Interviewer: The target is a DUF1798 domain-containing protein from Staphylococcus, possibly just one domain of it: MTERPFQQLLADISEVESRYIAAREGQQYDFNNDIVPFVGQIDAHLTQTEQATQQFIAQRERIETLLKTLSVSCHDARTSKKQFYDQLKTIKHDIMTIMQ

The starting binder is a nanobody, numbered sequentially along its chain: QVQLQESGGGLVQAGGSLRLSCAASGSISSSYAMGWYRQAPGKEREFVAGILDNGMTFYADSVKGRFTISRDNAKNTVYLQMNSLKPEDTAVYYCAVAPDQFSFVLGIRRREYLYWGQGTQVTVSS

Computed backbone of the complex, before any changes:
Amino acid sequence: MTERPFQQLLADISEVESRYIAAREGQQYDFNNDIVPFVGQIDAHLTQTEQATQQFIAQRERIETLLKTLSVSCHDARTSKKQFYDQLKTIKHDIMTIMQ
Amino acid sequence: QVQLQESGGGLVQAGGSLRLSCAASGSISSSYAMGWYRQAPGKEREFVAGILDNGMTFYADSVKGRFTISRDNAKNTVYLQMNSLKPEDTAVYYCAVAPDQFSFVLGIRRREYLYWGQGTQVTVSS
Repeated sequence: MTERPFQQLLADISEVESRYIAAREGQQYDFNNDIVPFVGQIDAHLTQTEQATQQFIAQRERIETLLKTLSVSCHDARTSKKQFYDQLKTIKHDIMTIMQ
Repeated sequence: QVQLQESGGGLVQAGGSLRLSCAASGSISSSYAMGWYRQAPGKEREFVAGILDNGMTFYADSVKGRFTISRDNAKNTVYLQMNSLKPEDTAVYYCAVAPDQFSFVLGIRRREYLYWGQGTQVTVSS
């Protein structure tokens, strides 16, 4: 079960990417109904990973920092495509490192 | 260590306009997100408008099209232009700030993530 919270973060990353693609295609997000609940979900999932392990501190800190940033910026079409995908790749790599 | 100073409140007739200002000082950076909340007598404090460091803006449904939030990053000051005011806009308006955009968005539901100003009264008469 120690890997289950990190599996959930992989699903969150997929949703972050889906929201970013839609935003660049013209999707407008409602702050109260779309963004606020999503950010709350990410916060809860990050909290669950803190409870799952005391290892991989550097990777967990980087995941937390980047995912917190992307969970908001993915709703903004002005977010740099290169920066977005570079950061997403970093998060995926860190999660896979922890789950090995 | 963050200080927030609101100004611009007052009494105005329905249909009128007011512009609120909130200057932030102390231990604050350009990455801080800022916004406005309001509290009418007997009601919970509610979100009005927010602006993130990247310029993203958000509004409560009740004020969309009437209120405009803007920011002067050089002065760490946020403005709320309130047009077409209605009696139901009567409230104490609070400036709020958070250290980052994630914390600001969380602050919508969990007020402990926000630093607050003292509030400025807006009264809209019919």

Where does it sit?

Designer: On a largely helical surface. The target offers a hydrophobic patch, including F31, I35, V36, V39 and V72, bordered by charged residues such as D30, D43, K68, D76 and R78. The binder meets it with CDR3, CDR2 and some framework. Every structure and outcome here is computed, with none measured in an assay.

Interviewer: What is the expected effect of L106Y, in CDR3?

Designer: It is expected to diminish binding greatly. Leucine rests against the target's V39 and D43. Tyrosine hydrogen-bonds to D43 but loses V39, and the binder's F102 loses the target's I42, suggesting that the ring disturbs the local fit.

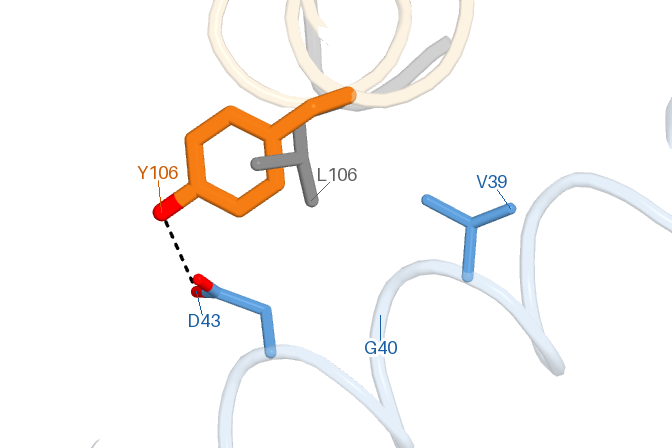
L106Y beside target V39, G40 and D43, with the old side chain gray, the new one orange and target residues blue. Only one of the repeated predictions is pictured each time, with dashes for its possible hydrogen bonds; the text counts only contacts that most of the models share.

Interviewer: How well does the binder do after L106H?

Designer: Probably far less well. Histidine keeps both target partners and adds a hydrogen bond to D43, so the contacts alone don't explain it. Perhaps a flat ring fits worse than branched leucine.

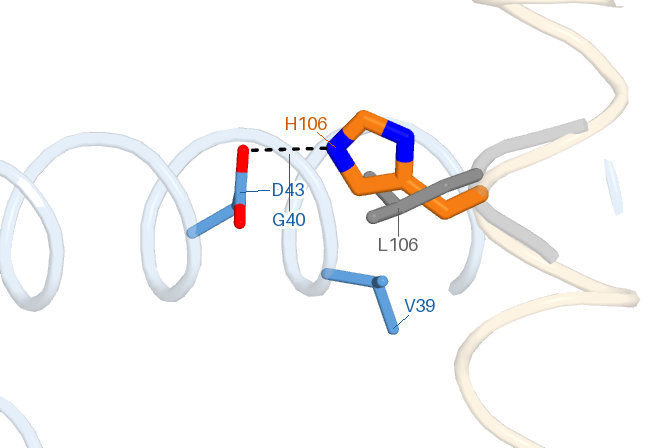
L106H with target V39, G40 and D43.

Interviewer: How does N54P, in CDR2, change binding?

Designer: It boosts predicted binding and becomes the working design. Both residues make a backbone hydrogen bond to the target's R78, so no new contact accounts for the gain. Proline may stiffen the loop.

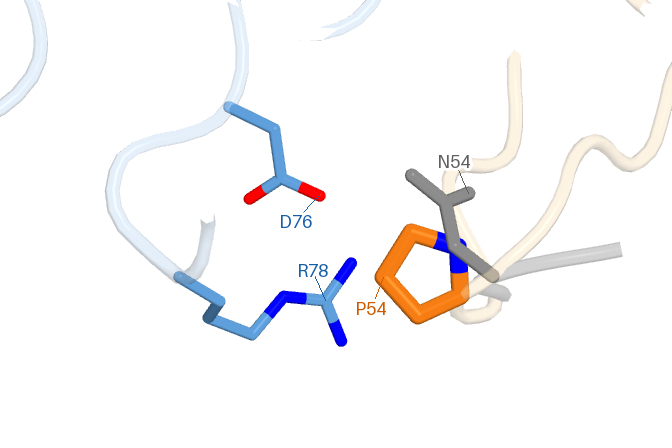
N54P near target D76 and R78.

Interviewer: Does M56F, also in CDR2, leave affinity intact?

Designer: Yes, predicted affinity is about the same. Phenylalanine lies against the target's H75 and D76, as methionine does, and also reaches V72 without apparent benefit. Methionine stays.

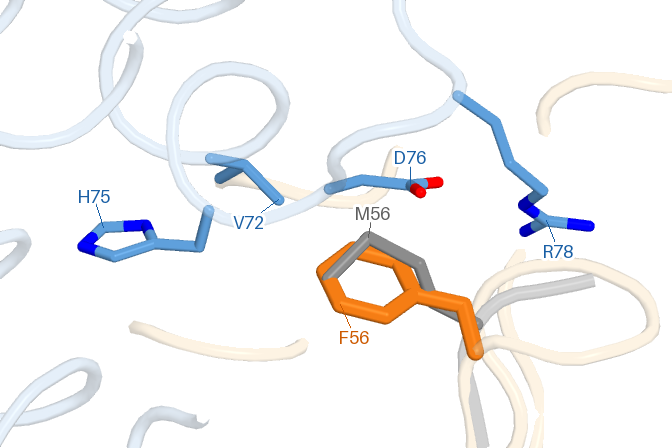
M56F with target V72, H75, D76 and R78.

Interviewer: What does M56R+Q101Y do to the bound state?

Designer: The modelled complex is destabilised. Arginine forms a salt bridge with the target's D76, but gives up H75 and brings positive charge near R78. In CDR3, tyrosine touches the target's V72 just as glutamine does. Repulsion is plausible, though either replacement could be responsible.

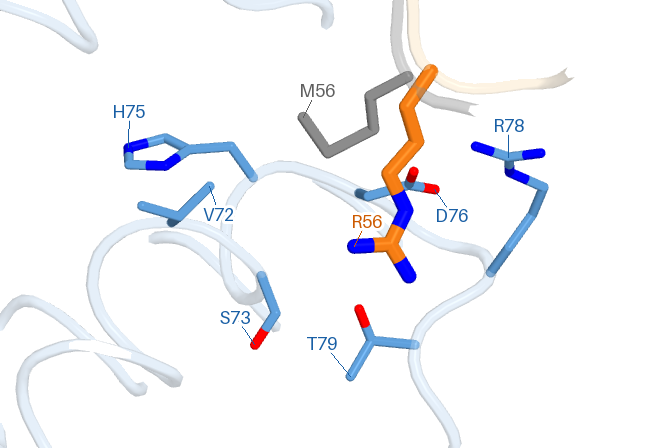
M56R among target V72, S73, H75, D76, R78 and T79.

Interviewer: If I keep only improvements, does I108R in CDR3 qualify?

Designer: It does: predicted binding goes up, and it joins N54P in the working design. Arginine preserves isoleucine's contacts with the target's F31 and V36 and adds a hydrogen bond to N32. The binder's F104 also meets F31, while its R110 loses a salt bridge to D43. A long carbon stem with a polar tip seems suited to this edge of the patch.

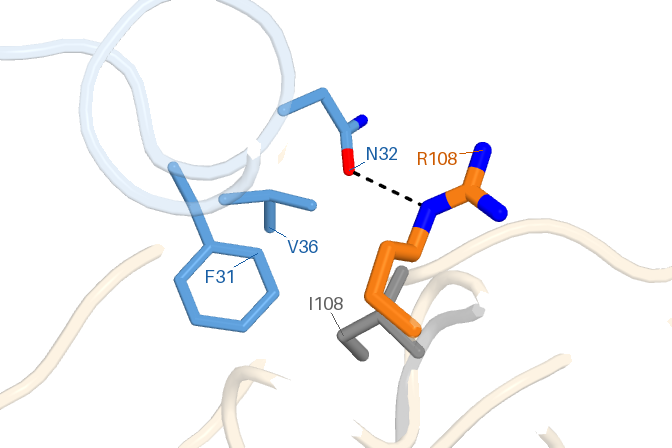
I108R with target F31, N32 and V36.

Interviewer: What should I expect from F102R, in CDR3?

Designer: Much weaker predicted binding. Phenylalanine spans the target's V39, I42, D43 and K68. Arginine pairs with D43, but loses V39 and I42 and sits near the positive K68. The salt bridge apparently cannot make up for the hydrophobic contact.

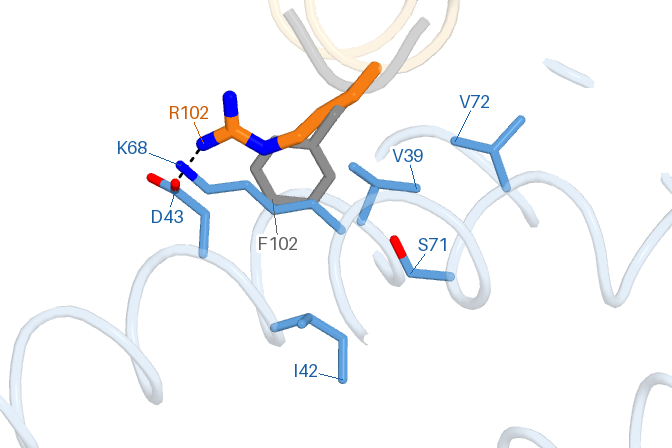
F102R among target V39, I42, D43, K68, S71 and V72.

Interviewer: How well does it bind with L106F?

Designer: Probably far worse. Phenylalanine keeps the target's V39 and D43 and adds G40, but the binder's F102 loses I42 and its R108 loses F31. Since tyrosine and histidine also fare badly, ring shape looks a likelier problem than polarity.

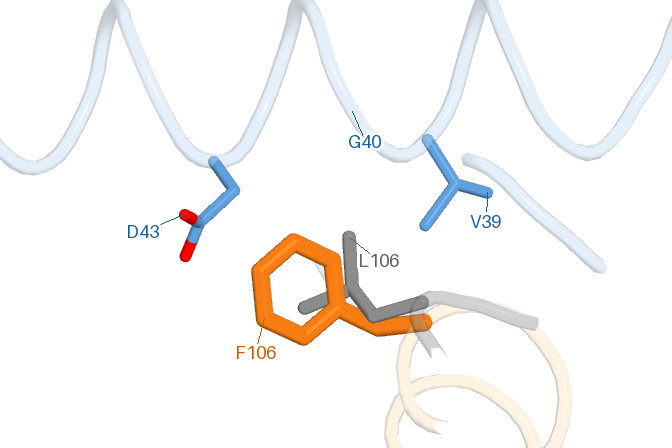
L106F against target V39, G40 and D43.

Interviewer: How does V105L, next door, change things?

Designer: It erodes predicted binding. Valine nestles among the target's F31, I35, V36 and V39. Leucine trades I35 and V36 for V72, and the binder's F104 and R108 both lose F31. Despite some new contacts elsewhere, the longer side chain seems to unsettle the centre of the interface.

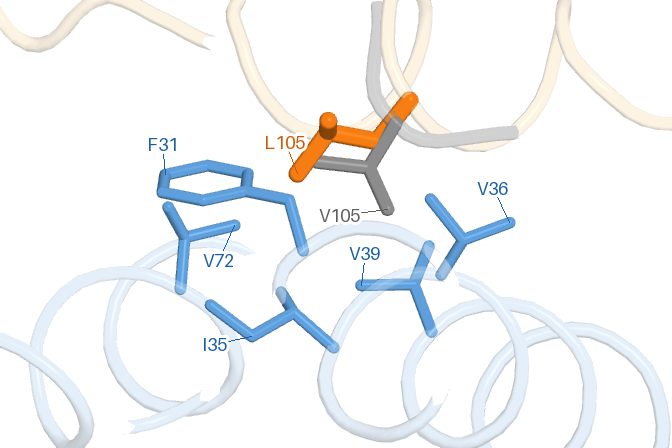
V105L among target F31, I35, V36, V39 and V72.

Interviewer: Is affinity preserved with R109S, further along CDR3?

Designer: No, predicted affinity drops. Arginine leans on the target's V36, which serine hardly reaches. That suggests the position needs enough carbon to cover the valine.

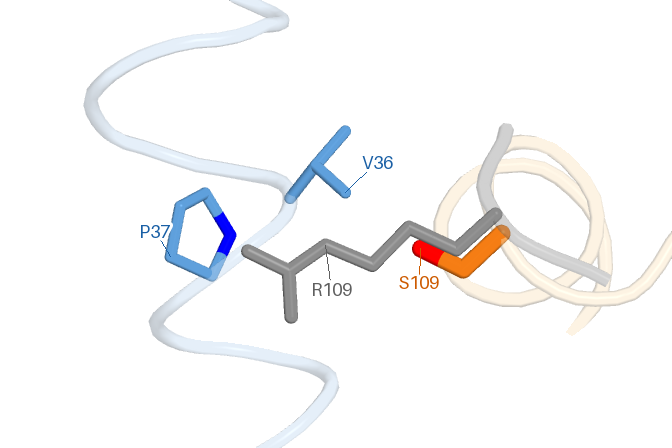
R109S near target V36 and P37.

Interviewer: And the bound state with P54N+R109I?

Designer: It is predicted to be stabilised, and this becomes the working design, retaining I108R. By this stage proline has no consistent target contact, and the returning asparagine restores the backbone hydrogen bond to the target's R78. Isoleucine takes over against V36, a natural hydrophobic match. Neither replacement can be credited alone.

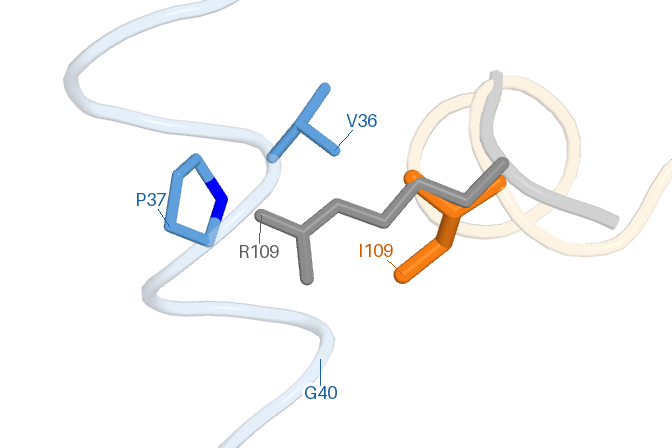
R109I with target V36, P37 and G40.

Interviewer: Does F102Y count as an improvement?

Designer: It doesn't; predicted binding is flat, so phenylalanine stays. Tyrosine keeps the target's V39, D43 and K68, loses I42, and hydrogen-bonds to both the side chain and backbone of D43. Keeping the aromatic ring may be what matters.

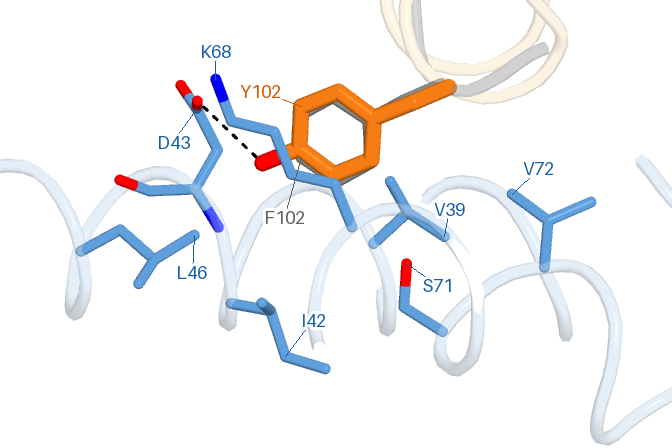
F102Y among target V39, I42, D43, L46, K68, S71 and V72.

Interviewer: What is the likely effect of R108K?

Designer: Essentially none is expected, and arginine stays. Lysine covers the target's F31 and V36 without the hydrogen bond to N32. That bond therefore looks dispensable, and the length or charge these residues share may count for more.

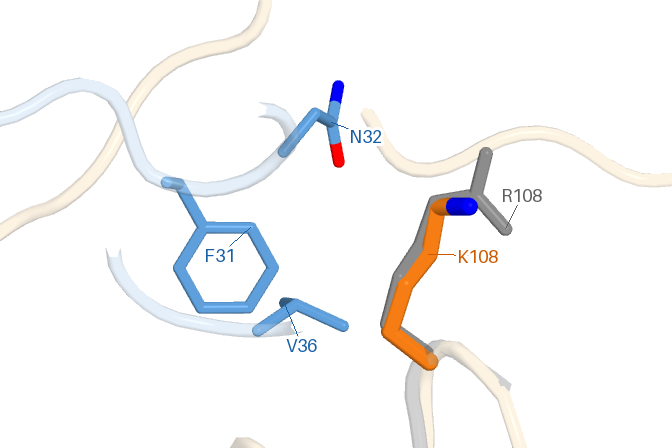
R108K with target F31, N32 and V36.

Interviewer: How does the binder fare after I109L?

Designer: It probably binds about as well. Both side chains contact the target's V36, which seems indifferent to their branching. Isoleucine is kept.

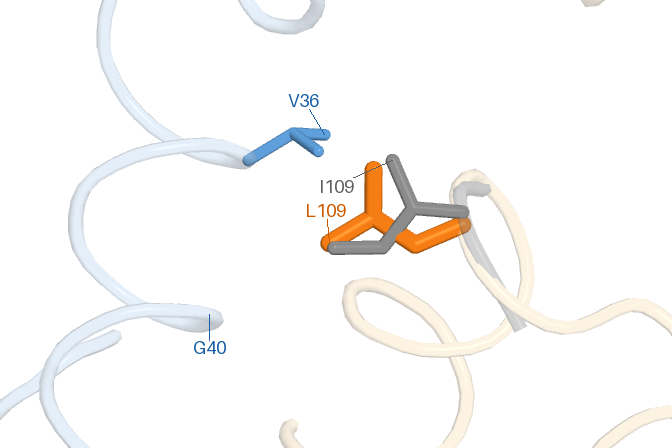
I109L near target V36 and G40.

Interviewer: What does L52S+F104N do to binding?

Designer: It erodes predicted binding severely. In the working design, L52 in CDR2 only grazes the target's V72, while F104 in CDR3 rests on F31. The variant cannot be placed reliably on the target, so its contacts are unknown. Losing hydrophobic bulk could harm the interface or the loops' shape, and either replacement might be the cause.

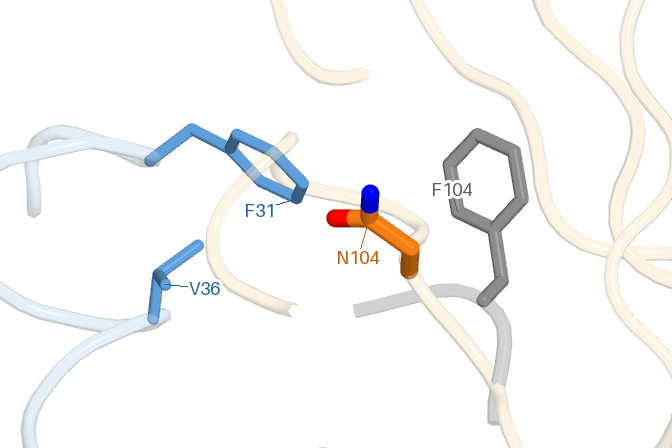
F104N with target F31 and V36, the variant overlaid on the earlier design's pose.

Interviewer: Does affinity hold with F102L+I109E?

Designer: No, it is predicted to fall sharply. Leucine keeps the target's V39, D43 and K68 and gains a backbone hydrogen bond with K68, but loses I42. Glutamate has no lasting contact where isoleucine covered V36. The binder's D100 pairs with K68, while its contacts with I35 and the N54 bond to R78 disappear. The two replacements' effects can't be separated.

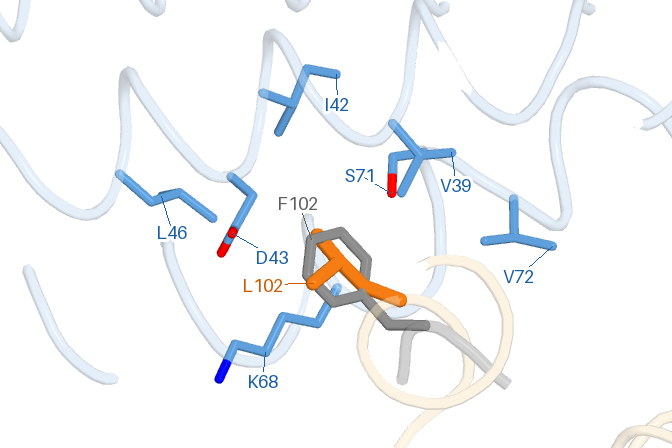
F102L among target V39, I42, D43, L46, K68, S71 and V72.

Interviewer: How does M56F affect the bound state in this working design?

Designer: The modelled complex is about as stable as before. Phenylalanine simply matches methionine's contacts with the target's H75 and D76. Either appears adequate, and methionine remains.

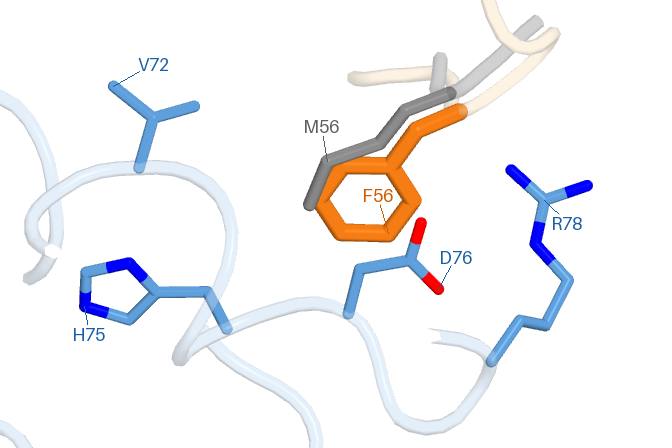
M56F beside target V72, H75, D76 and R78.

Interviewer: Would F102G qualify as a gain?

Designer: It wouldn't; predicted binding goes far down. Without the ring, the position only brushes the target's V39, K68 and V72. The binder shifts, with N54 losing the target's R78, M56 losing H75 and F58 losing F31. This suggests that F102 helps anchor the whole arrangement.

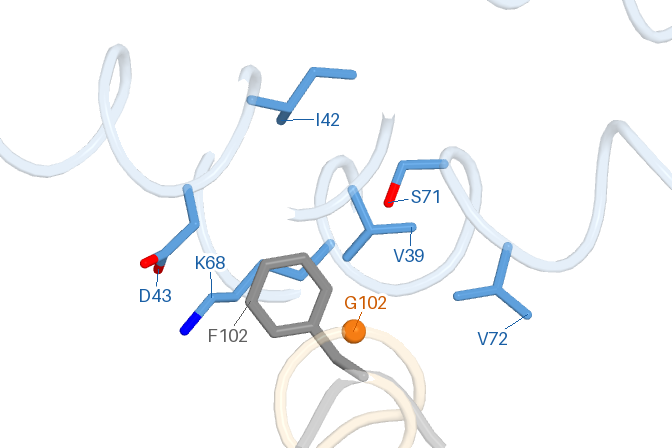
F102G among target V39, I42, D43, K68, S71 and V72.

Interviewer: What do you expect from G55K, in CDR2?

Designer: No real change in predicted binding, so glycine stays. Both residues make only glancing contact with the target's R78, which suggests a peripheral position.

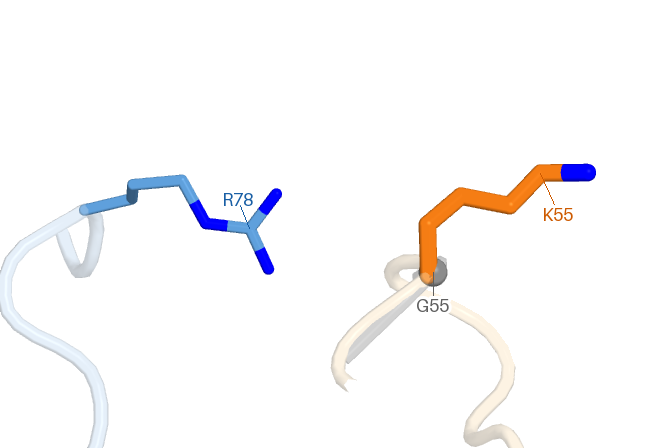
G55K near target R78.

Interviewer: Which design is best overall?

Designer: The one carrying I108R+R109I, with position 54 back to asparagine. It is predicted to bind far better than the start, with a confidently modelled interface: QVQLQESGGGLVQAGGSLRLSCAASGSISSSYAMGWYRQAPGKEREFVAGILDNGMTFYADSVKGRFTISRDNAKNTVYLQMNSLKPEDTAVYYCAVAPDQFSFVLGRIRREYLYWGQGTQVTVSS

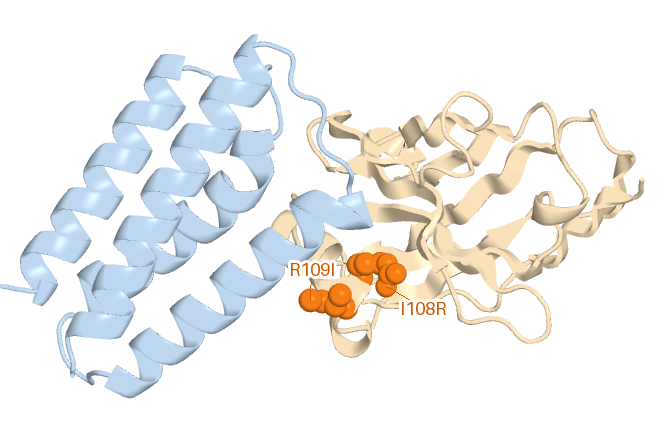
The final complex, with the target pale blue, the binder pale orange and side chains that differ from the start as orange spheres.

Interviewer: So what does this target want from a binder?

Designer: The predictions favor closely fitted hydrophobic side chains in CDR3. That means an aromatic ring at binder position 102, phenylalanine or tyrosine, between the target's V39, D43 and K68; compact valine at 105 in the middle of the patch; and leucine at 106 over V39 and D43. At the edge, they favor arginine or lysine at 108 across F31 and V36, and isoleucine or leucine at 109 against V36.

Around that core, the binder's F47, F58 and F104 surround the target's F31, though none is tested alone. Methionine or phenylalanine at 56 covers H75 and D76, the backbone at 54 meets R78, and the binder's K64 and R110 pair with D30 and D43.

The predictions argue against rings at 106, leucine at 105, arginine or glycine at 102, and serine at 109. They also warn against chasing polar bonds to the target's D43: no replacement at 102 or 106 that adds one improves predicted binding.